Our target is a SAV0927 family protein from Paenibacillus. The site is a largely hydrophobic stretch of beta strands, bordered by loops and part of a helix.

Here is the target sequence: MYEHLYEVTEQANVSFIGWAAEQGRYDFALIYSNHFIGKTLVVCMQTGRSTLLSEEDLTPEQVRVSFQLEDMTSAKEAVQILSTRIPALQVRDQY

We start from this minibinder of 76 residues: MSPRRRREMEELERLLIRAIRSVGRPLGLTPGETERKVAELRQEFEANPGNAQAAKARTAQIFNEQLQIAARKAAQ

Folding the sequences together gives this model.
């Protein structure tokens, strides 16, 4: 007789990164979880904006809009910082 | 604690609270669920004044608790 069919515990990794842009300081939180298939939840603490990002989403225009950053210079800096921390989707080679 | 350090820790608290609220919304937490987590972070700042690393660690723990709340809601 089964009272529990299944139990899964997940522990997401969290990284905090701060950087000084020309217009001011930004702090991001990156939340890595198996619940976000192929994406990472990223929070800009200054603007209170969060979004799920993959490597394909990392353009200066999208980052500026998603986090409501003040200018494109800040957005380009953010892309550089995030690009090394957000994993690319990997297609498994079955052959 | 110096007045400058106090201002730095107050700013950090404000930013971390904003982050907790920002994560709670897309996860579908109610305002009440989110504000209870904010209160837990405020207690961390009160208990360990001036310790930025402890505050960040507690915030990471809170993010994980928010994910667990969201997962339990999805299982209902």
């Amino acid at each position: 007789m089964y009272e529990h069919l299944y139990e899964v515990t997940e522990q997401a990794n969290v990284s905090f990164i701060g950087w000084a842009a020309e217009q001011g300081r930004y702090d991001f939180a990156l939340i890595y979880s198996n619940h976000f298939i192929g994406k990472t939840l990223v929070v800009c603490m200054q603007t209170g904006r969060s979004t799920l990002l993959s490597e394909e989403d990392l353009t200066p225009e999208q980052v500026r809009v998603s986090f409501q950053l003040e200018d494109m210079t800040s957005a380009k800096e953010a892309v550089q910082i995030l690009s090394t921390r957000i994993p690319a989707l990997q297609v498994r080679d079955q052959y | 604690m110096s007045p400058r350090r106090r201002r730095e820790m107050e700013e950090l608290e404000r930013l971390l609270i904003r982050a907790i609220r920002s994560v709670g919304r897309p996860l579908g937490l109610t305002p009440g669920e989110t504000e209870r987590k904010v209160a837990e972070l405020r207690q961390e700042f009160e208990a360990n004044p001036g310790n930025a690393q402890a505050a960040k660690a507690r915030t990471a723990q809170i993010f994980n608790e928010q994910l667990q709340i969201a997962a339990r809601k999805a299982a209902q």

The binder's helix 1 lies along target residues L41, M45, Q46, G48 and S50. Its helix 3 reaches the target loop at Q11 and A12, and sets binder F63 against target V14, F16, A29 and I31. Every structure and binding effect we discuss is computed, not measured. Each variant is made from the best design so far, the incumbent, and compared with it.

## Variant 1: R25L

We begin with R to L at position 25, in binder helix 1, where the arginine only grazes target G48. The variant ranks worse, and we keep the starting design. Leucine finds no lasting contact, so we may have traded a polar group for idle hydrophobic surface.

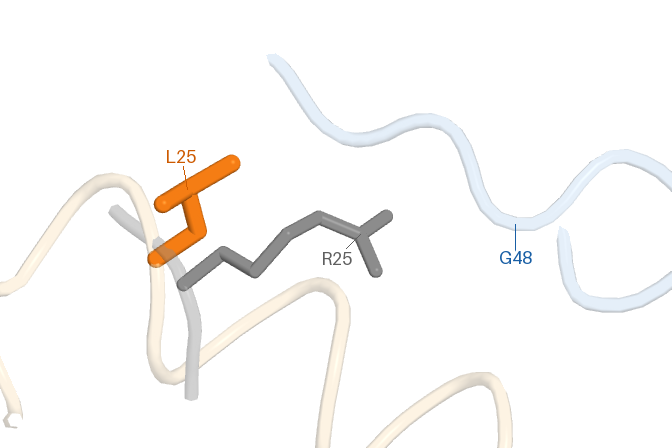
R to L at position 25 near target G48, with the old side chain gray, the new one orange and the target blue. Here and below, any dashes link polar atoms that lie close in one sampled model; the text follows the consensus of the predictions, so the two can differ.

## Variant 2: L67I

Next is L to I at position 67, in helix 3. The leucine brushes target A12, I31, S33 and F36. Predicted binding is improved, and this becomes the incumbent. Isoleucine settles against target H35 and F36, suggesting that its branching, closer to the backbone, better fits these aromatic residues.

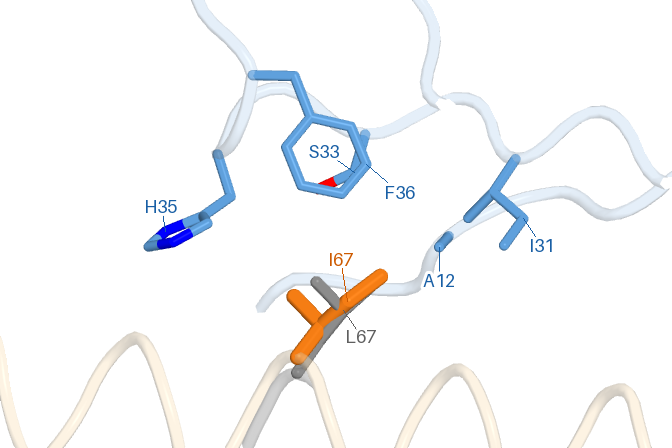
L to I at position 67, among target A12, I31, S33, H35 and F36.

## Variant 3: N64K

One turn back, we have N to K at position 64. The asparagine rests against target A12 and hydrogen-bonds to its backbone. Predicted binding is essentially unchanged, so the incumbent stays. Lysine still touches A12 without the bond, while binder I67 picks up target S33. Either the bond contributes little or its loss is offset.

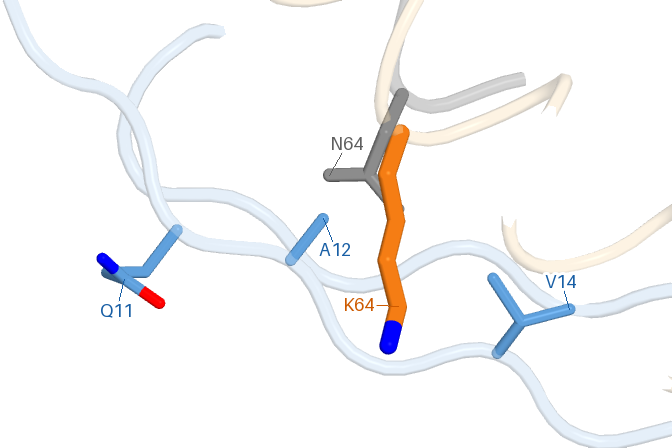
N to K at position 64, beside target Q11, A12 and V14.

## Variant 4: L16F

Now take L to F at position 16, where the helix 1 leucine leans on target M45. The predicted effect is strongly negative. The new ring touches both M45 and the target's own F16, but its bulk may disturb how the helix sits.

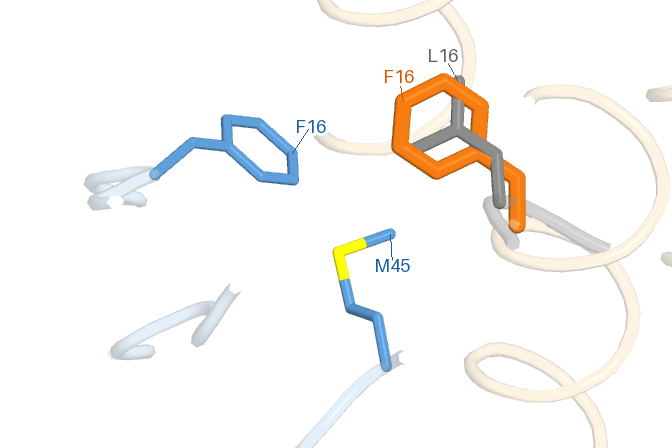
L to F at binder position 16, with target F16 and M45.

## Variant 5: L15A

Next door comes L to A at position 15, replacing a leucine that lies against target M45 and Q46. This comes out far behind in the prediction. Alanine reaches only M45 and is probably too short to cover this loop.

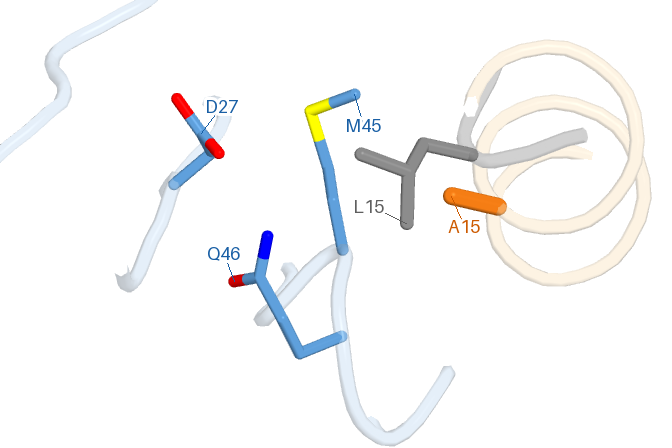
L to A at position 15, near target D27, M45 and Q46.

## Variant 6: K56Y

Back in helix 3, consider K to Y at position 56, where the lysine lies against target F16. The variant ranks better, and we carry the tyrosine forward with I67. The partner is still target F16, whose ring plausibly suits another flat ring more than a flexible, charged chain.

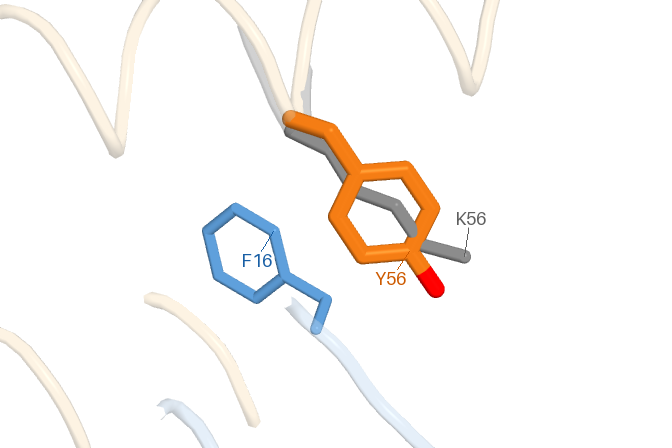
K to Y at position 56, beside target F16.

## Variant 7: A60M

What about A to M at position 60? This helix 3 alanine sits against target V14. Predicted binding is greatly reduced. Methionine touches target V14 and F16, binder L16 also reaches target F16, and binder R25 gains a hydrogen bond to the target's G48 backbone. Those gains don't explain the result, though crowding is one possibility.

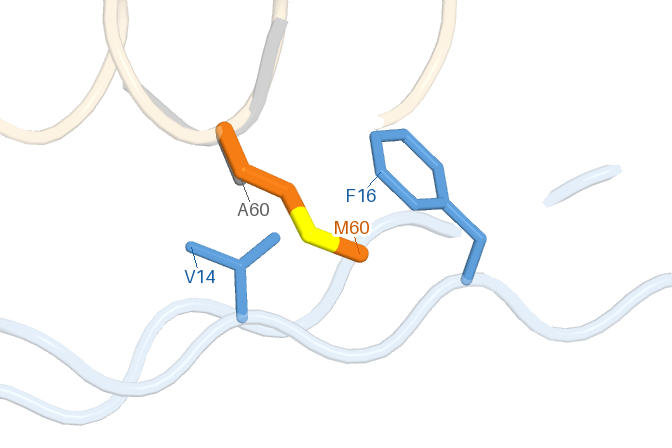
A to M at position 60, with target V14 and F16.

## Variant 8: Y56I

With Y to I at position 56, we replace the tyrosine resting on target F16. The variant ranks far worse. Isoleucine keeps that contact, but binder L15 loses target Q46 and binder F63 loses target A29. The branched side chain may shift how the whole binder is seated.

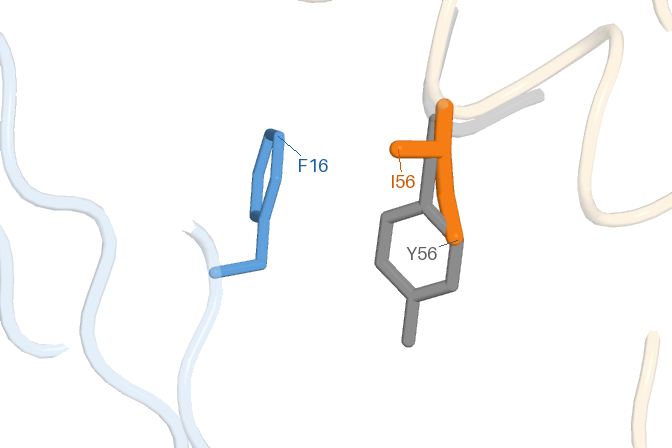
Y to I at position 56, next to target F16.

## Variant 9: L15Y

Here the mutation is L to Y at position 15, the leucine that covers target M45 and Q46. The predicted effect is large and negative. Tyrosine has the same partners, so the contacts offer no explanation. Taken with the alanine result, this suggests a preference for leucine's size and shape.

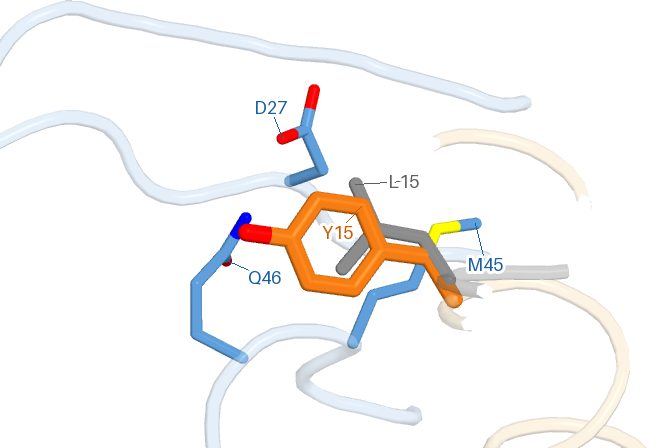
L to Y at position 15, alongside target D27, M45 and Q46.

## Variant 10: N64F

Now we have N to F at position 64. The incumbent's asparagine contacts target Q11 and A12, hydrogen-bonding to the A12 backbone. The variant comes out far behind in the prediction, and no reliable bound arrangement emerges. Since lysine drops the bond without evident cost, the bulky ring is the likelier problem.

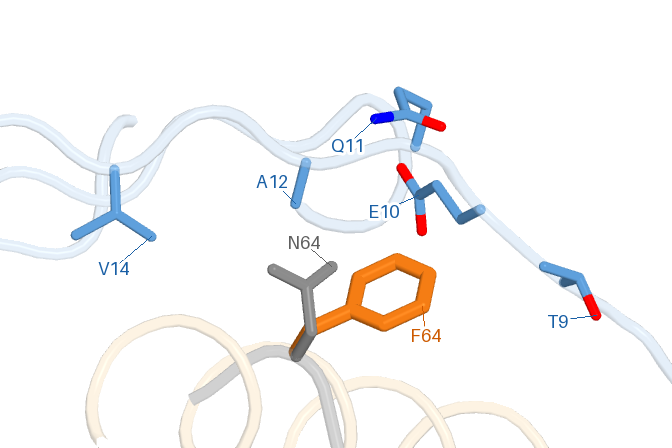
N to F at position 64, with target T9, E10, Q11, A12 and V14.

## Variant 11: Q68K

Further along helix 3 is Q to K at position 68, where glutamine hydrogen-bonds to the backbone of target E10. It ranks about the same, and we keep the glutamine. Lysine only skims E10, which suggests that the bond is dispensable.

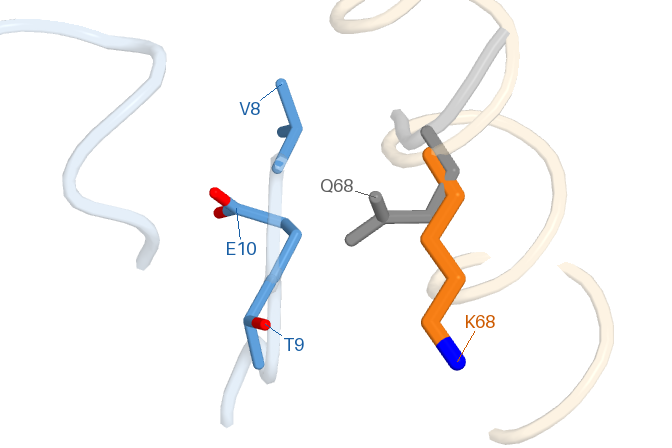
Q to K at position 68, near target V8, T9 and E10.

## Variant 12: Q68Y

That same glutamine, bonded to target E10, is replaced again: Q to Y at position 68. Predicted binding is sharply reduced. Tyrosine makes no consistent contact with the target. The missing bond alone seems insufficient, so perhaps this spot suits flexible polar chains better than a rigid ring.

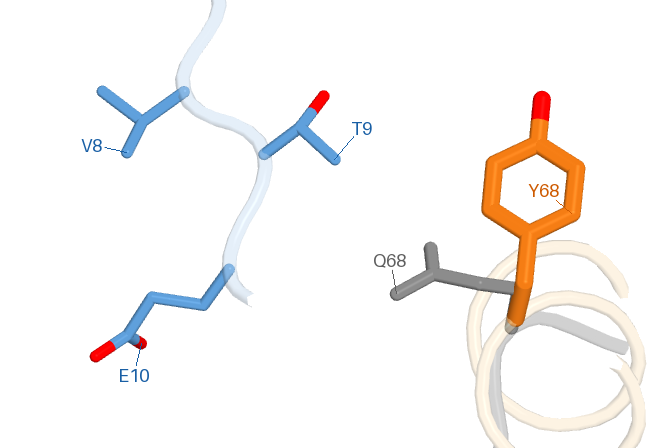
Q to Y at position 68, near target V8, T9 and E10.

## Variant 13: S22H

We return to helix 1 for S to H at position 22. The serine nestles against target G48, and its backbone hydrogen-bonds to target S50. The predicted effect is strongly negative. The binder can no longer be placed with any certainty, possibly because such a close approach to glycine leaves no room for a ring.

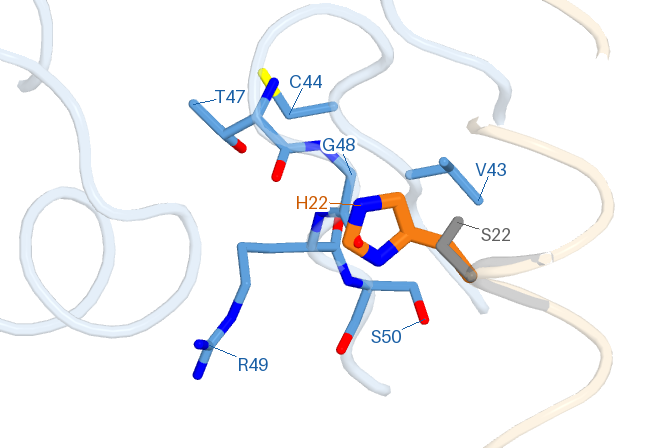
S to H at position 22, overlaid on the incumbent's pose, with target V43, C44, T47, G48, R49 and S50.

## Variant 14: Y56L

Consider Y to L at position 56, again replacing the ring that meets target F16. This one ranks worse. Leucine maintains the contact, as isoleucine does, yet neither matches tyrosine. Aromatic shape seems to supply something that hydrophobicity alone does not.

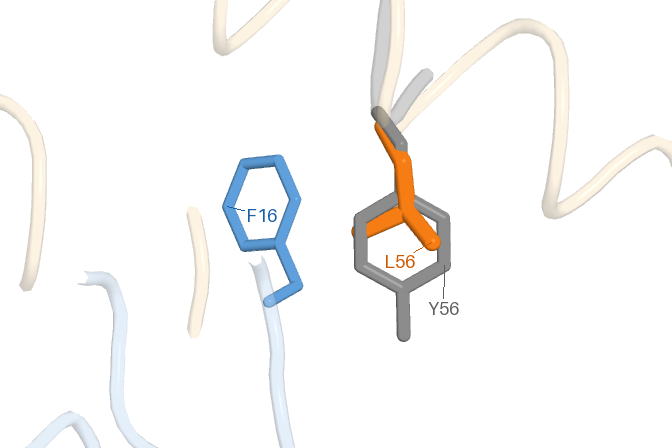
Y to L at position 56, beside target F16.

## Variant 15: P26H

In helix 1 we have P to H at position 26, where proline makes only glancing contact with target S50. The variant comes out ahead in the prediction and becomes the incumbent. Histidine lies against target L41 and L52. Binder R25 gains a hydrogen bond to the target's G48 backbone, while the backbone of binder S22 loses its bond to target S50. Covering the leucines probably helps, and removing proline may also relax the helix.

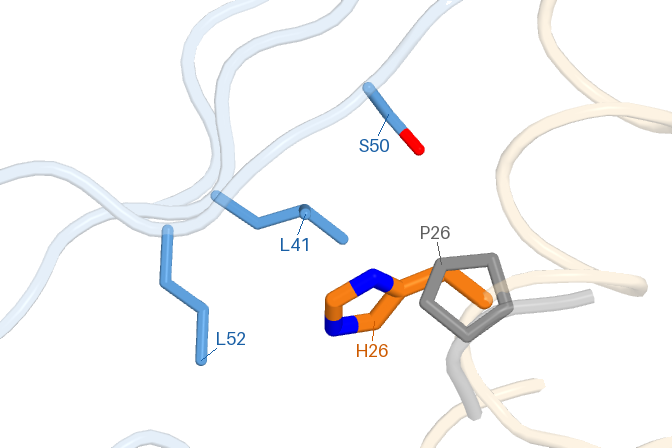
P to H at position 26, with target L41, S50 and L52.

## Variant 16: R18W

Now take R to W at position 18. This helix 1 arginine touches target G48 and hydrogen-bonds to the backbone of target M45 and Q46. Predicted binding is much reduced. Tryptophan lies along target Q46, T47 and G48 without those bonds, and binder L15 loses target Q46. Packing apparently cannot replace arginine's polar hold on the loop.

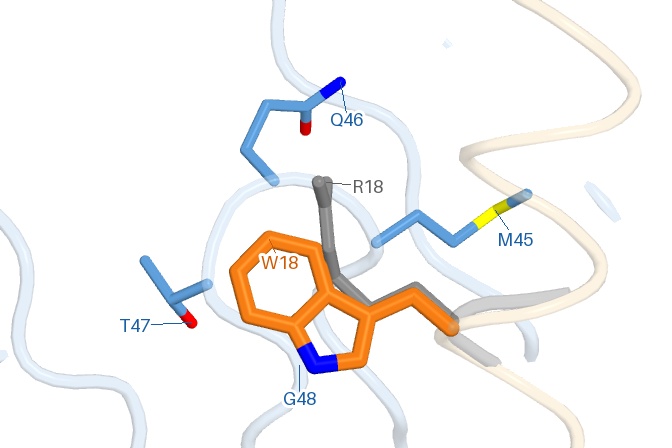
R to W at position 18, against target M45, Q46, T47 and G48.

## What this target wants

The best design ranks far better than the start. It carries L to I at position 67, K to Y at position 56 and P to H at position 26.

Its sequence is: MSPRRRREMEELERLLIRAIRSVGRHLGLTPGETERKVAELRQEFEANPGNAQAAYARTAQIFNEQIQIAARKAAQ

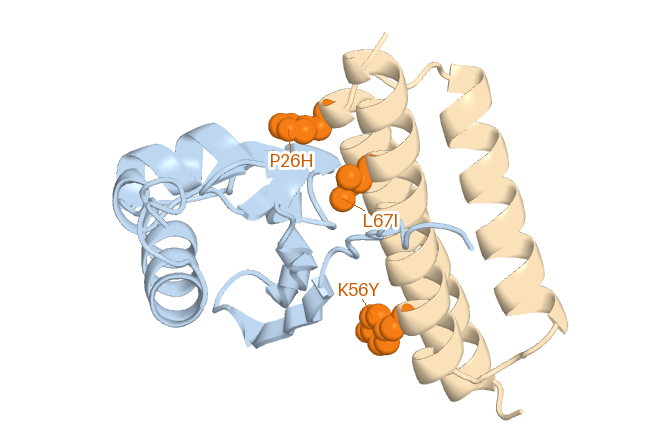
The final complex, with the target pale blue, the binder pale orange and the mutated side chains H26, Y56 and I67 as orange spheres.

On binder helix 3, the predictions favor an aromatic ring at position 56 against target F16, a small residue at 60 over target V14, and isoleucine at 67 beside target H35 and F36. Binder F63 sits in the middle of the hydrophobic patch, though no variant tests it. Positions 64 and 68 appear to suit polar side chains, and each tolerates lysine.

On helix 1, they favor leucines at 15 and 16 around target M45, arginine at 18 to bond with the loop backbone, and a small serine at 22 against target G48. They also prefer arginine to leucine at 25, and histidine to proline at 26, where it reaches target L41 and L52.

The predictions argue against trimming position 15 to alanine, giving up the ring at 56, putting methionine at 60, or adding the rings tried at 15, 16, 18, 22, 64 and 68. Touching more of the target is not enough: predicted binding seems to depend on each side chain fitting the space and chemistry in front of it.